# A nanobody interface on 2,3-dehydroadipyl-CoA hydratase

A site that mixes aromatic rings with positive charges poses a double problem: a binder must cover nonpolar surface without stranding charged groups away from water or a partner. The site considered here, on 2,3-dehydroadipyl-CoA hydratase from Actinomycetota, is of this kind, with tyrosines and a phenylalanine alongside a lysine and an arginine. Every structure and every gain, loss or lack of change below is computed rather than measured.

Target sequence: MALTGGDVVLDRGHDGRVAYLTLSHGKYTVVTMEMRRLVAERFAEIDKDPQVKVVVVRSDGQHFTSGGDIAGFMEVDPIDLTDLGHDVTAPARSTKPVIAAIDGYCFGVGLEMVLSCDIRLGTGRTQLALPEMNLGMIPGSGGTQRLARLIGLSRAKFHIMTATRIQARQALDWGILSGELHDDRDALYAAVDELALKMAGFSPAALRTAKEVLDRGVDGPLYTGIELERKAYSMLRATEDFAEGVKAFGEKRAAEFTGR

Starting nanobody: EVQLVESGGGLVQPGGSLRLSCAASGFTFRLYFMSWVRQAPGKGLEWVADILPLMGDTYYVDSVKGRFTISRDNAKKSLYLQMNSLRAEDTAVYYCARPSPSRDSDLAIEHRGQGTLVTVSS

Here is the predicted structure of the unmutated complex.
């Protein structure tokens, strides 16, 4: 029988400039089918809010997540199941930069969700896995593709085909996690907030453009990606934010960006 | 029929160790979340530890972290609790449990055994 309950709680902080998406489902933080839909709903709301500059994804469980609801697979039509996989990776499609704050276990669909985020920070407790092979299944929410692109095909095959964990040090060394391994959740959250506030001070147009160019440009041939970059660069030249950036630089003051 | 039979309880001095065992039958053990819960004299039921089936990840109540280790042997259909550095407040009847699938409450239990008494006393 499929698990019920759980929430994806949206809170705002720092004068509405940072949105916090908290996976909330008790100590295990099992990601239910409804929670997958809620991720997409929360990002649709966030994307329409011009005050939100950066999104932080986190969890209030003992760990980040133990993974998805295994029994729930059998209660969802196969086509609907793939739609939930699309929904849970809404961070990749957001117009906002998204930082995942990962403490402890992050397994299965939860790992696929954070792989769809732009930046991942973690603790020494962070452990990552795509364990679907234990069920005769593969990662169905983009994990095969996103993991392979981050760490290379050989490493991805090993961990996906053996259902083995990637420990925090290795995740940092392979570039899944950025920065440093934080000592505990409080230190992690402080570092994430510091980074989020720094990014919230940049032009929203420039950050959105950088995300789009990096994601789309790297998926295609080199020269196609460079031409995308050139056109995006030209478009940013025409923004009010770039004009303000240049003016503030000449006046030796901080720029005041509006996203226009 | 689901059956869970605990053993290994007894009297032990503070600082001592005990290993509890639970024999499971009547269901496909390897596919289920398993738990230890306890009830101190005159008190309500308290969750102690869980072990999940696929990855074997473990969760503990704060008061036992670092002292207790939950484990399972799927081939023997057995659940274990290694209890080290025991304290007087660990005195309780310990139950092997199969929790409710909802996982919304630490005490949402579908099945539990008869329990085994652990007494920590000088």
């Amino acid at each position: 029988m499929a698990l019920t309950g759980g929430d994806v709680v949206l809170d705002r902080g720092h004068d509405g400039r940072v949105a916090y998406l908290t996976l909330s489902h008790g100590k295990y933080t099992v990601v239910t089918m409804e929670m997958r839909r809620l991720v997409a709903e929360r990002f649709a709301e966030i994307d329409k809010d011009p005050q939100v500059k950066v999104v932080v994804v986190r969890s209030d469980g003992q760990h980040f997540t133990s993974g998805g609801d295994i029994a729930g697979f059998m209660e969802v039509d196969p086509i609907d199941l793939t739609d939930l996989g699309h929904d849970v990776t809404a961070p990749a499609r957001s117009t906002k930069p998204v930082i995942a704050a990962i403490d402890g276990y992050c397994f299965g669909v939860g790992l696929e969700m954070v792989l769809s985020c732009d930046i991942r920070l973690g603790t020494g407790r962070t452990q990552l896995a795509l364990p679907e092979m234990n069920l005769g299944m593969i990662p169905g929410s983009g994990g095969t593709q996103r993991l392979a692109r981050l760490i290379g095909l050989s490493r991805a095959k090993f961990h996906i085909m053996t259902a083995t964990r990637i420990q925090a040090r290795q995740a940092l060394d392979w570039g899944i996690l950025s920065g440093e391994l934080h000592d505990d959740r409080d230190a992690l959250y402080a570092a994430v907030d510091e980074l989020a506030l720094k990014m919230a001070g940049f032009s929203p147009a420039a950050l959105r453009t950088a995300k789009e160019v990096l994601d789309r440009g790297v998926d295609g041939p080199l020269y196609t990606g460079i031409e995308l970059e050139r056109k995006a660069y030209s478009m940013l030249r025409a923004t009010e934010d770039f004009a303000e950036g240049v003016k503030a630089f000449g006046e030796k003051r901080a720029a005041e960006f509006t996203g226009r | 029929e689901v059956q869970l039979v605990e053993s290994g309880g007894g009297l032990v001095q503070p600082g001592g160790s005990l290993r509890l065992s639970c024999a499971a039958s009547g269901f496909t053990f390897r596919l289920y979340f398993m738990s230890w819960v306890r009830q101190a004299p005159g008190k309500g039921l308290e969750w102690v530890a869980d072990i999940l089936p696929l990855m074997g990840d473990t969760y503990y109540v704060d008061s036992v972290k670092g002292r207790f280790t939950i484990s399972r042997d799927n081939a023997k259909k057995s659940l274990y609790l290694q209890m080290n550095s025991l304290r007087a407040e660990d005195t309780a009847v310990y139950y092997c449990a199969r929790p409710s699938p909802s996982r919304d409450s630490d005490l949402a239990i579908e099945h539990r055994g008869q329990g085994t008494l652990v007494t920590v006393s000088s």

Numbering is sequential along each chain, not by an antibody scheme. At the outset, binder Asp50 and Asp106 form salt bridges with target Lys27, while binder Phe33, Asp50, Leu52, Tyr59 and Arg103 gather around target Tyr28. CDR2 also extends across target Tyr105, Phe107 and Arg165. Each step modifies the incumbent, the best design so far.

## Around target Tyr28, and CDR3

Step 1 combines F33V in CDR1 with L52T in CDR2, and computed binding goes down sharply. Both original side chains lie against target Tyr28, whereas the variant cannot be placed reliably on the target. Loss of nonpolar cover for that ring is a plausible cause, but neither swap can be blamed individually.

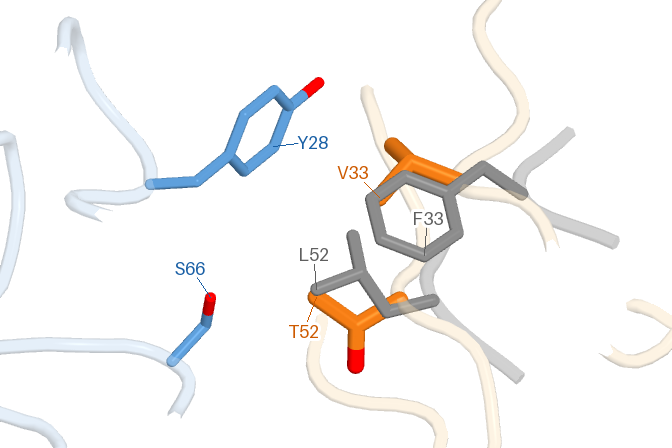
F33V and L52T near target Tyr28 and Ser66, with old side chains in gray, new ones in orange and target residues in blue. These views use one predicted model apiece and draw its polar contacts as dashes; only those that persist from model to model count as bonds in the text.

Step 2, S105D in CDR3, is predicted to boost binding. Neither serine nor aspartate makes lasting contact with the target, so the contacts do not explain the gain, although the added charge might act at a distance. This design becomes the incumbent.

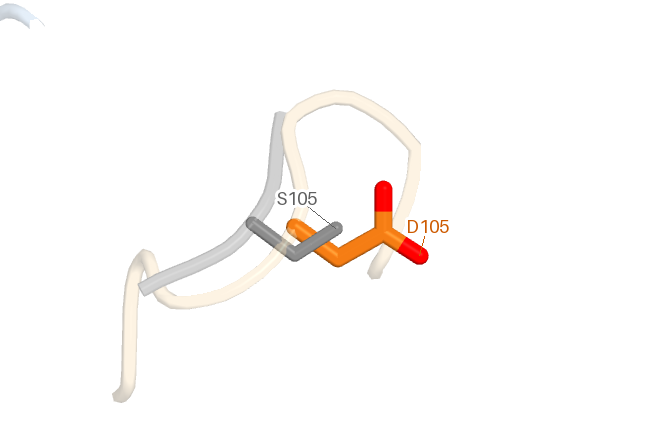
S105D, with no target residue near enough to be drawn.

## CDR2 over target Tyr105, and the CDR3 contacts

Step 3 pairs G56N with D57V in CDR2, and the variant is predicted to bind more weakly. Binder residue 56 only grazes target Arg165 in either form, and valine rests on target Tyr105 and Phe107 as aspartate does. Some packing appears elsewhere, but binder Thr58 loses its hydrogen bonds to target Tyr105, and binder Met55 leaves target Phe107. Neither swap is kept.

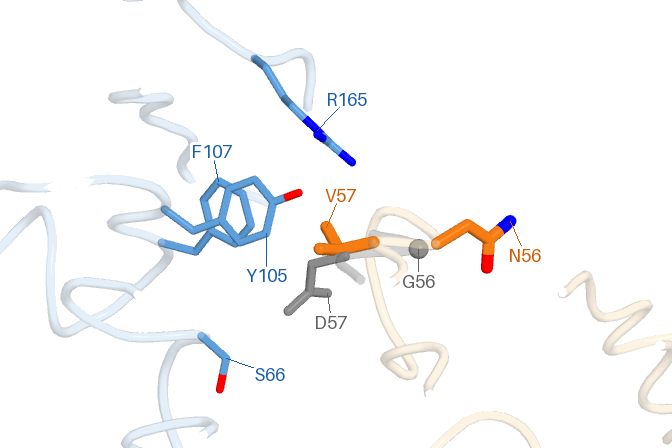
G56N and D57V with target Ser66, Tyr105, Phe107 and Arg165.

Step 4, P101L in CDR3, is predicted to diminish binding. Proline only brushes target Leu3; leucine gains a backbone hydrogen bond to target His25 as the nanobody shifts position. Binder Asp57 picks up a salt bridge with target Arg165 but leaves target Phe107, and binder Thr58 again loses its bonds. These losses may outweigh the new contacts.

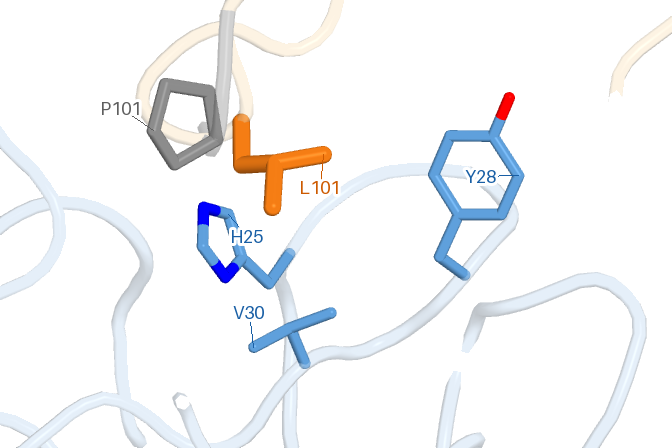
P101L with target His25, Tyr28 and Val30, the old binder superposed on the new pose.

With R103K in CDR3, step 5, computed binding goes down. Arginine sits near the like charge of target Lys27, yet it lies against target Tyr28 and hydrogen-bonds to it. Lysine keeps the charge but holds no stable contact, suggesting that the broad, flat guanidinium group is what suits this spot.

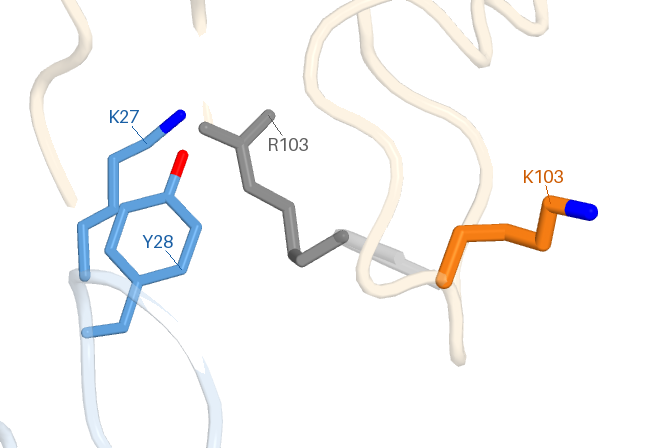
R103K beside target Lys27 and Tyr28.

## Binder positions 56 and 57

Step 6 makes D57V alone and is predicted to weaken binding. Valine still covers target Tyr105 and Phe107, but the hydrogen bonds of binder Thr58 vanish and binder Tyr59 leaves target Lys27. New packing on target Val30 and Ile70 apparently does not compensate. A side chain that branches next to the backbone may disturb the alignment of this segment.

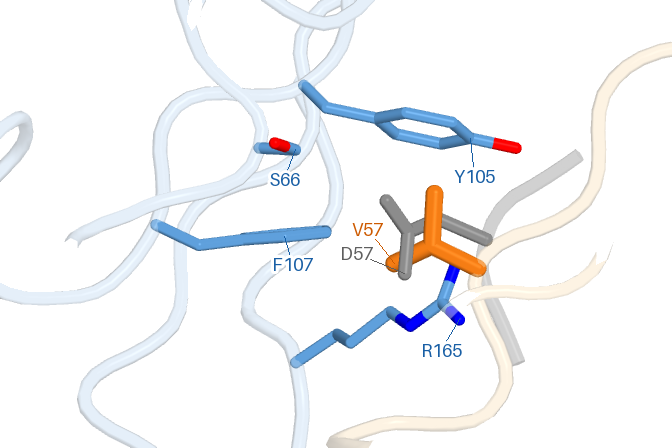
D57V with target Ser66, Tyr105, Phe107 and Arg165.

In step 7, D57F, computed binding goes down steeply. Phenylalanine retains contact with target Tyr105 and Phe107 and also reaches target Arg165. The contacts alone do not explain the drop, though the ring may be too bulky to fit comfortably.

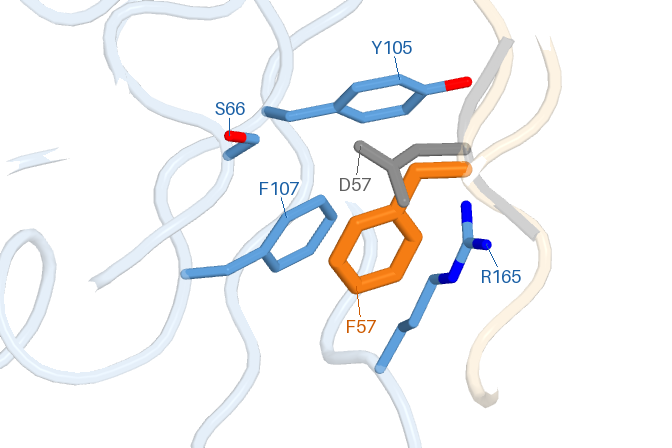
D57F with target Ser66, Tyr105, Phe107 and Arg165.

Step 8, G56N alone, leaves computed binding essentially unchanged. Asparagine, like glycine, scarcely reaches target Arg165. Together with step 6, this points to valine as the liability in step 3. The incumbent still carries only S105D.

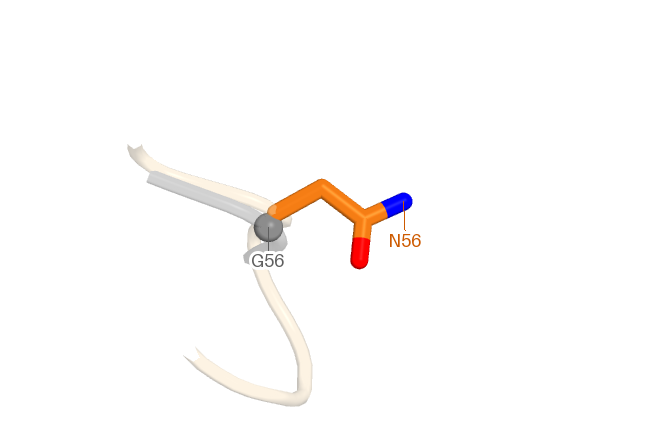
G56N, with no target residue within drawing range.

## Across the three CDR loops

Step 9 combines F33V, D57P and P101L, and the variant is predicted to bind more tightly. Binder Val33 largely gives up the contact that phenylalanine makes with target Tyr28, while binder Leu101, like the proline it replaces, only skims target Leu3. Binder Pro57 keeps the packing on target Tyr105 and Phe107.

Proline's compact ring suits aromatic faces and restrains the backbone, which may help here, but its contribution is not isolated. P101L is unfavorable alone, so context may matter. All three swaps enter the incumbent.

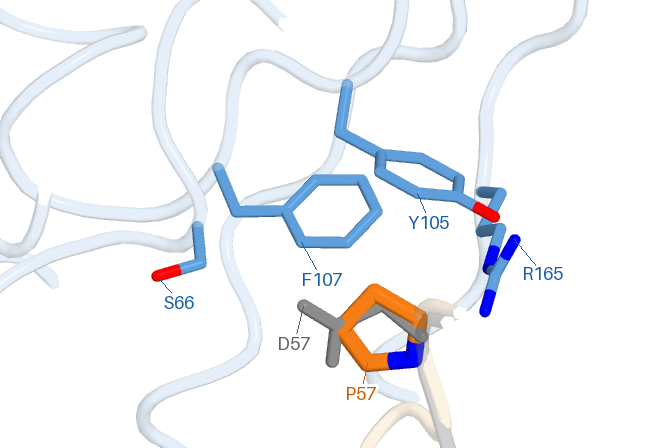
D57P with target Ser66, Tyr105, Phe107 and Arg165.

Step 10, V33I in CDR1 with Y59N in CDR2, is predicted to diminish binding. Isoleucine restores contact with target Tyr28. However, binder Tyr59 spans target Lys27, Tyr28, Gln62, His63 and Tyr105, and asparagine offers only a hydrogen bond to the last. The nanobody shifts, gaining some packing but losing backbone bonds at its Met55 and Thr58. Removal of the broad ring is a likely, though unproven, cause.

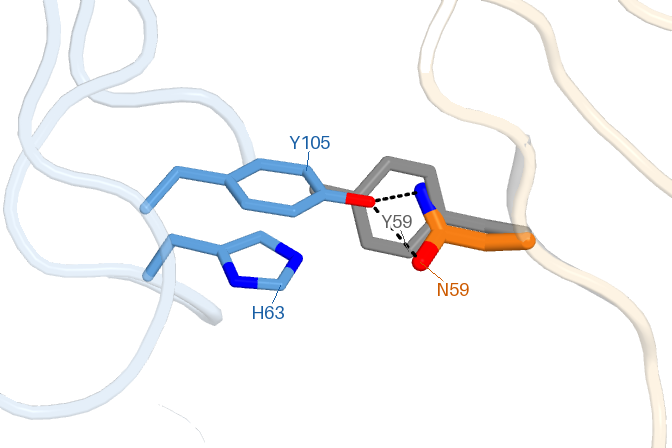
Y59N with target His63 and Tyr105, the old binder superposed on the new pose.

Step 11 restores two starting residues through P57D and D105S, and computed binding goes down markedly. Binder residue 105 stays clear of the target, and binder Asp57 meets the same two rings as proline. Despite added packing elsewhere, binder Thr58 loses its hydrogen bonds and binder Tyr59 leaves target Lys27. This fits a role for proline in positioning CDR2, although undoing step 2 probably contributes too.

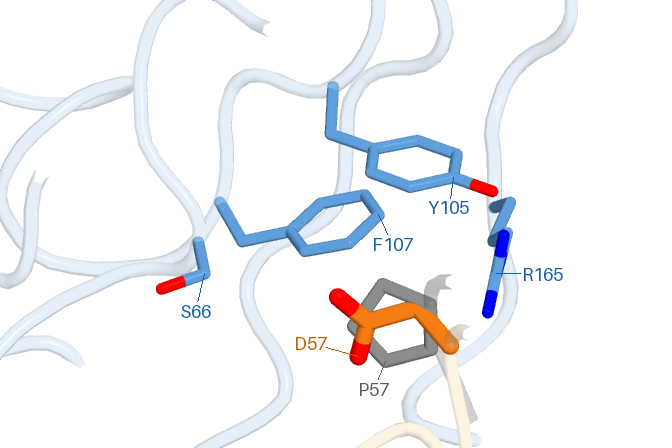
P57D with target Ser66, Tyr105, Phe107 and Arg165.

With G56D in CDR2 and P99V in CDR3, step 12, computed binding goes up. Binder residue 56 still only grazes target Arg165, and binder residue 99 has no persistent contact before or after. The difference appears at binder Leu101, which now settles against target Leu3, Tyr28 and Val30. Valine may let CDR3 rearrange, and aspartate may attract the arginine, but the two effects cannot be separated. Both swaps are carried forward.

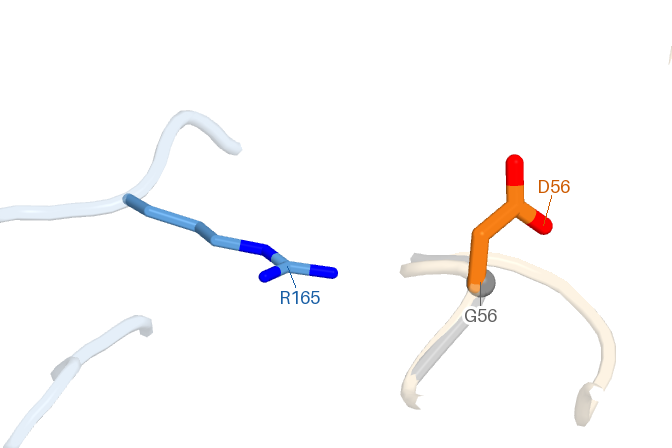
G56D beside target Arg165.

## Binder positions 58 and 59, and target Lys27

Step 13 introduces D56E and T58E in CDR2 with D106I in CDR3, and the design is predicted to bind more weakly. Binder Glu56 gains a backbone hydrogen bond to target Arg165. Binder Glu58 makes backbone bonds to target His63 and Tyr105 but lacks threonine's additional bond to that tyrosine. Isoleucine removes the salt bridge to target Lys27, and packing on target Leu3, Val30 and Leu135 thins. The missing charge pair may matter, although no swap is tested alone.

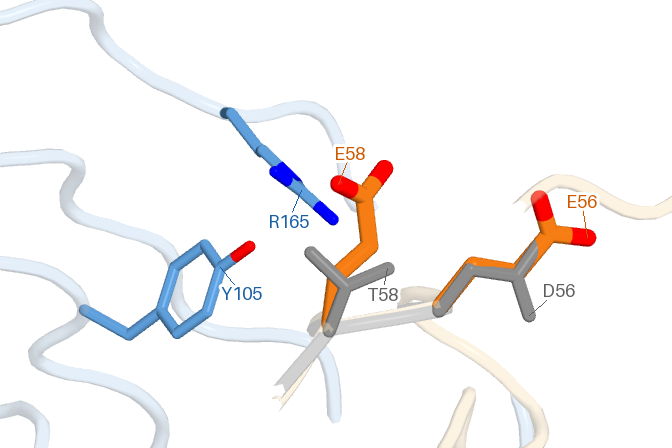
D56E and T58E with target Tyr105 and Arg165.

Step 14, Y59F in CDR2 with S102G in CDR3, is predicted to diminish binding. Phenylalanine keeps all of tyrosine's partners except target Tyr105, and glycine nearly loses serine's contact with target Leu3. Binder Leu101 leaves target Val30, and the bridge from binder Asp106 to target Lys27 breaks. The absent hydroxyl, a looser CDR3 or both could be responsible.

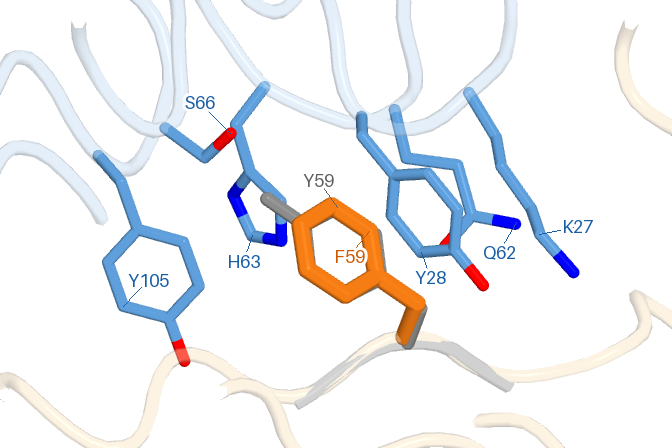
Y59F with target Lys27, Tyr28, Gln62, His63, Ser66 and Tyr105.

## The whole interface

The best design overall is the incumbent from step 12, carrying F33V, G56D, D57P, P99V, P101L and S105D. It is predicted to bind far more tightly than the starting nanobody, and its interface is modelled with confidence.

Final sequence: EVQLVESGGGLVQPGGSLRLSCAASGFTFRLYVMSWVRQAPGKGLEWVADILPLMDPTYYVDSVKGRFTISRDNAKKSLYLQMNSLRAEDTAVYYCARVSLSRDDDLAIEHRGQGTLVTVSS

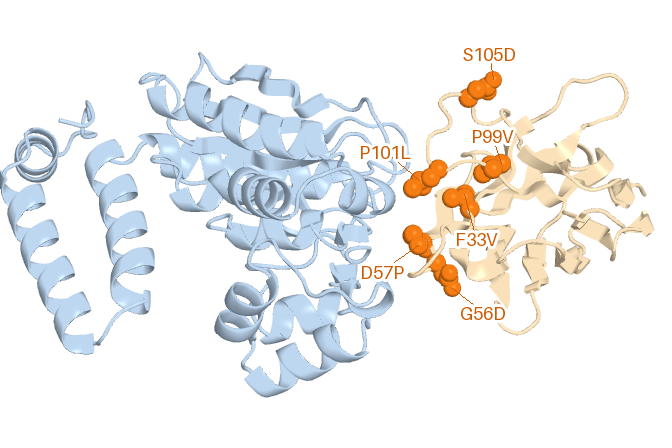
The final complex, with the target in pale blue, the binder in pale orange and side chains that differ from the start as orange spheres.

The predictions favor a binder anchored by CDR2. Its Met55 and a compact Pro57 cover target Phe107, its Thr58 hydrogen-bonds to target Tyr105, and its Tyr59 spreads an aromatic ring over the neighboring surface. Acidic binder residues at 50 and 106 pair with target Lys27, and binder Leu101 supplies nonpolar cover for target Leu3, Tyr28 and Val30. In the binder, single swaps support Arg103 and Asp105, whereas Val33, Asp56, Pro57, Val99 and Leu101 are supported only in combination.

The predictions disfavor valine or phenylalanine at binder position 57, lysine at 103, and the tested combinations that replace binder Leu52, Tyr59 or Asp106. More broadly, they favor preserving the hydrogen bonds to target Tyr105 and the salt bridges to target Lys27 over adding contacts at their expense.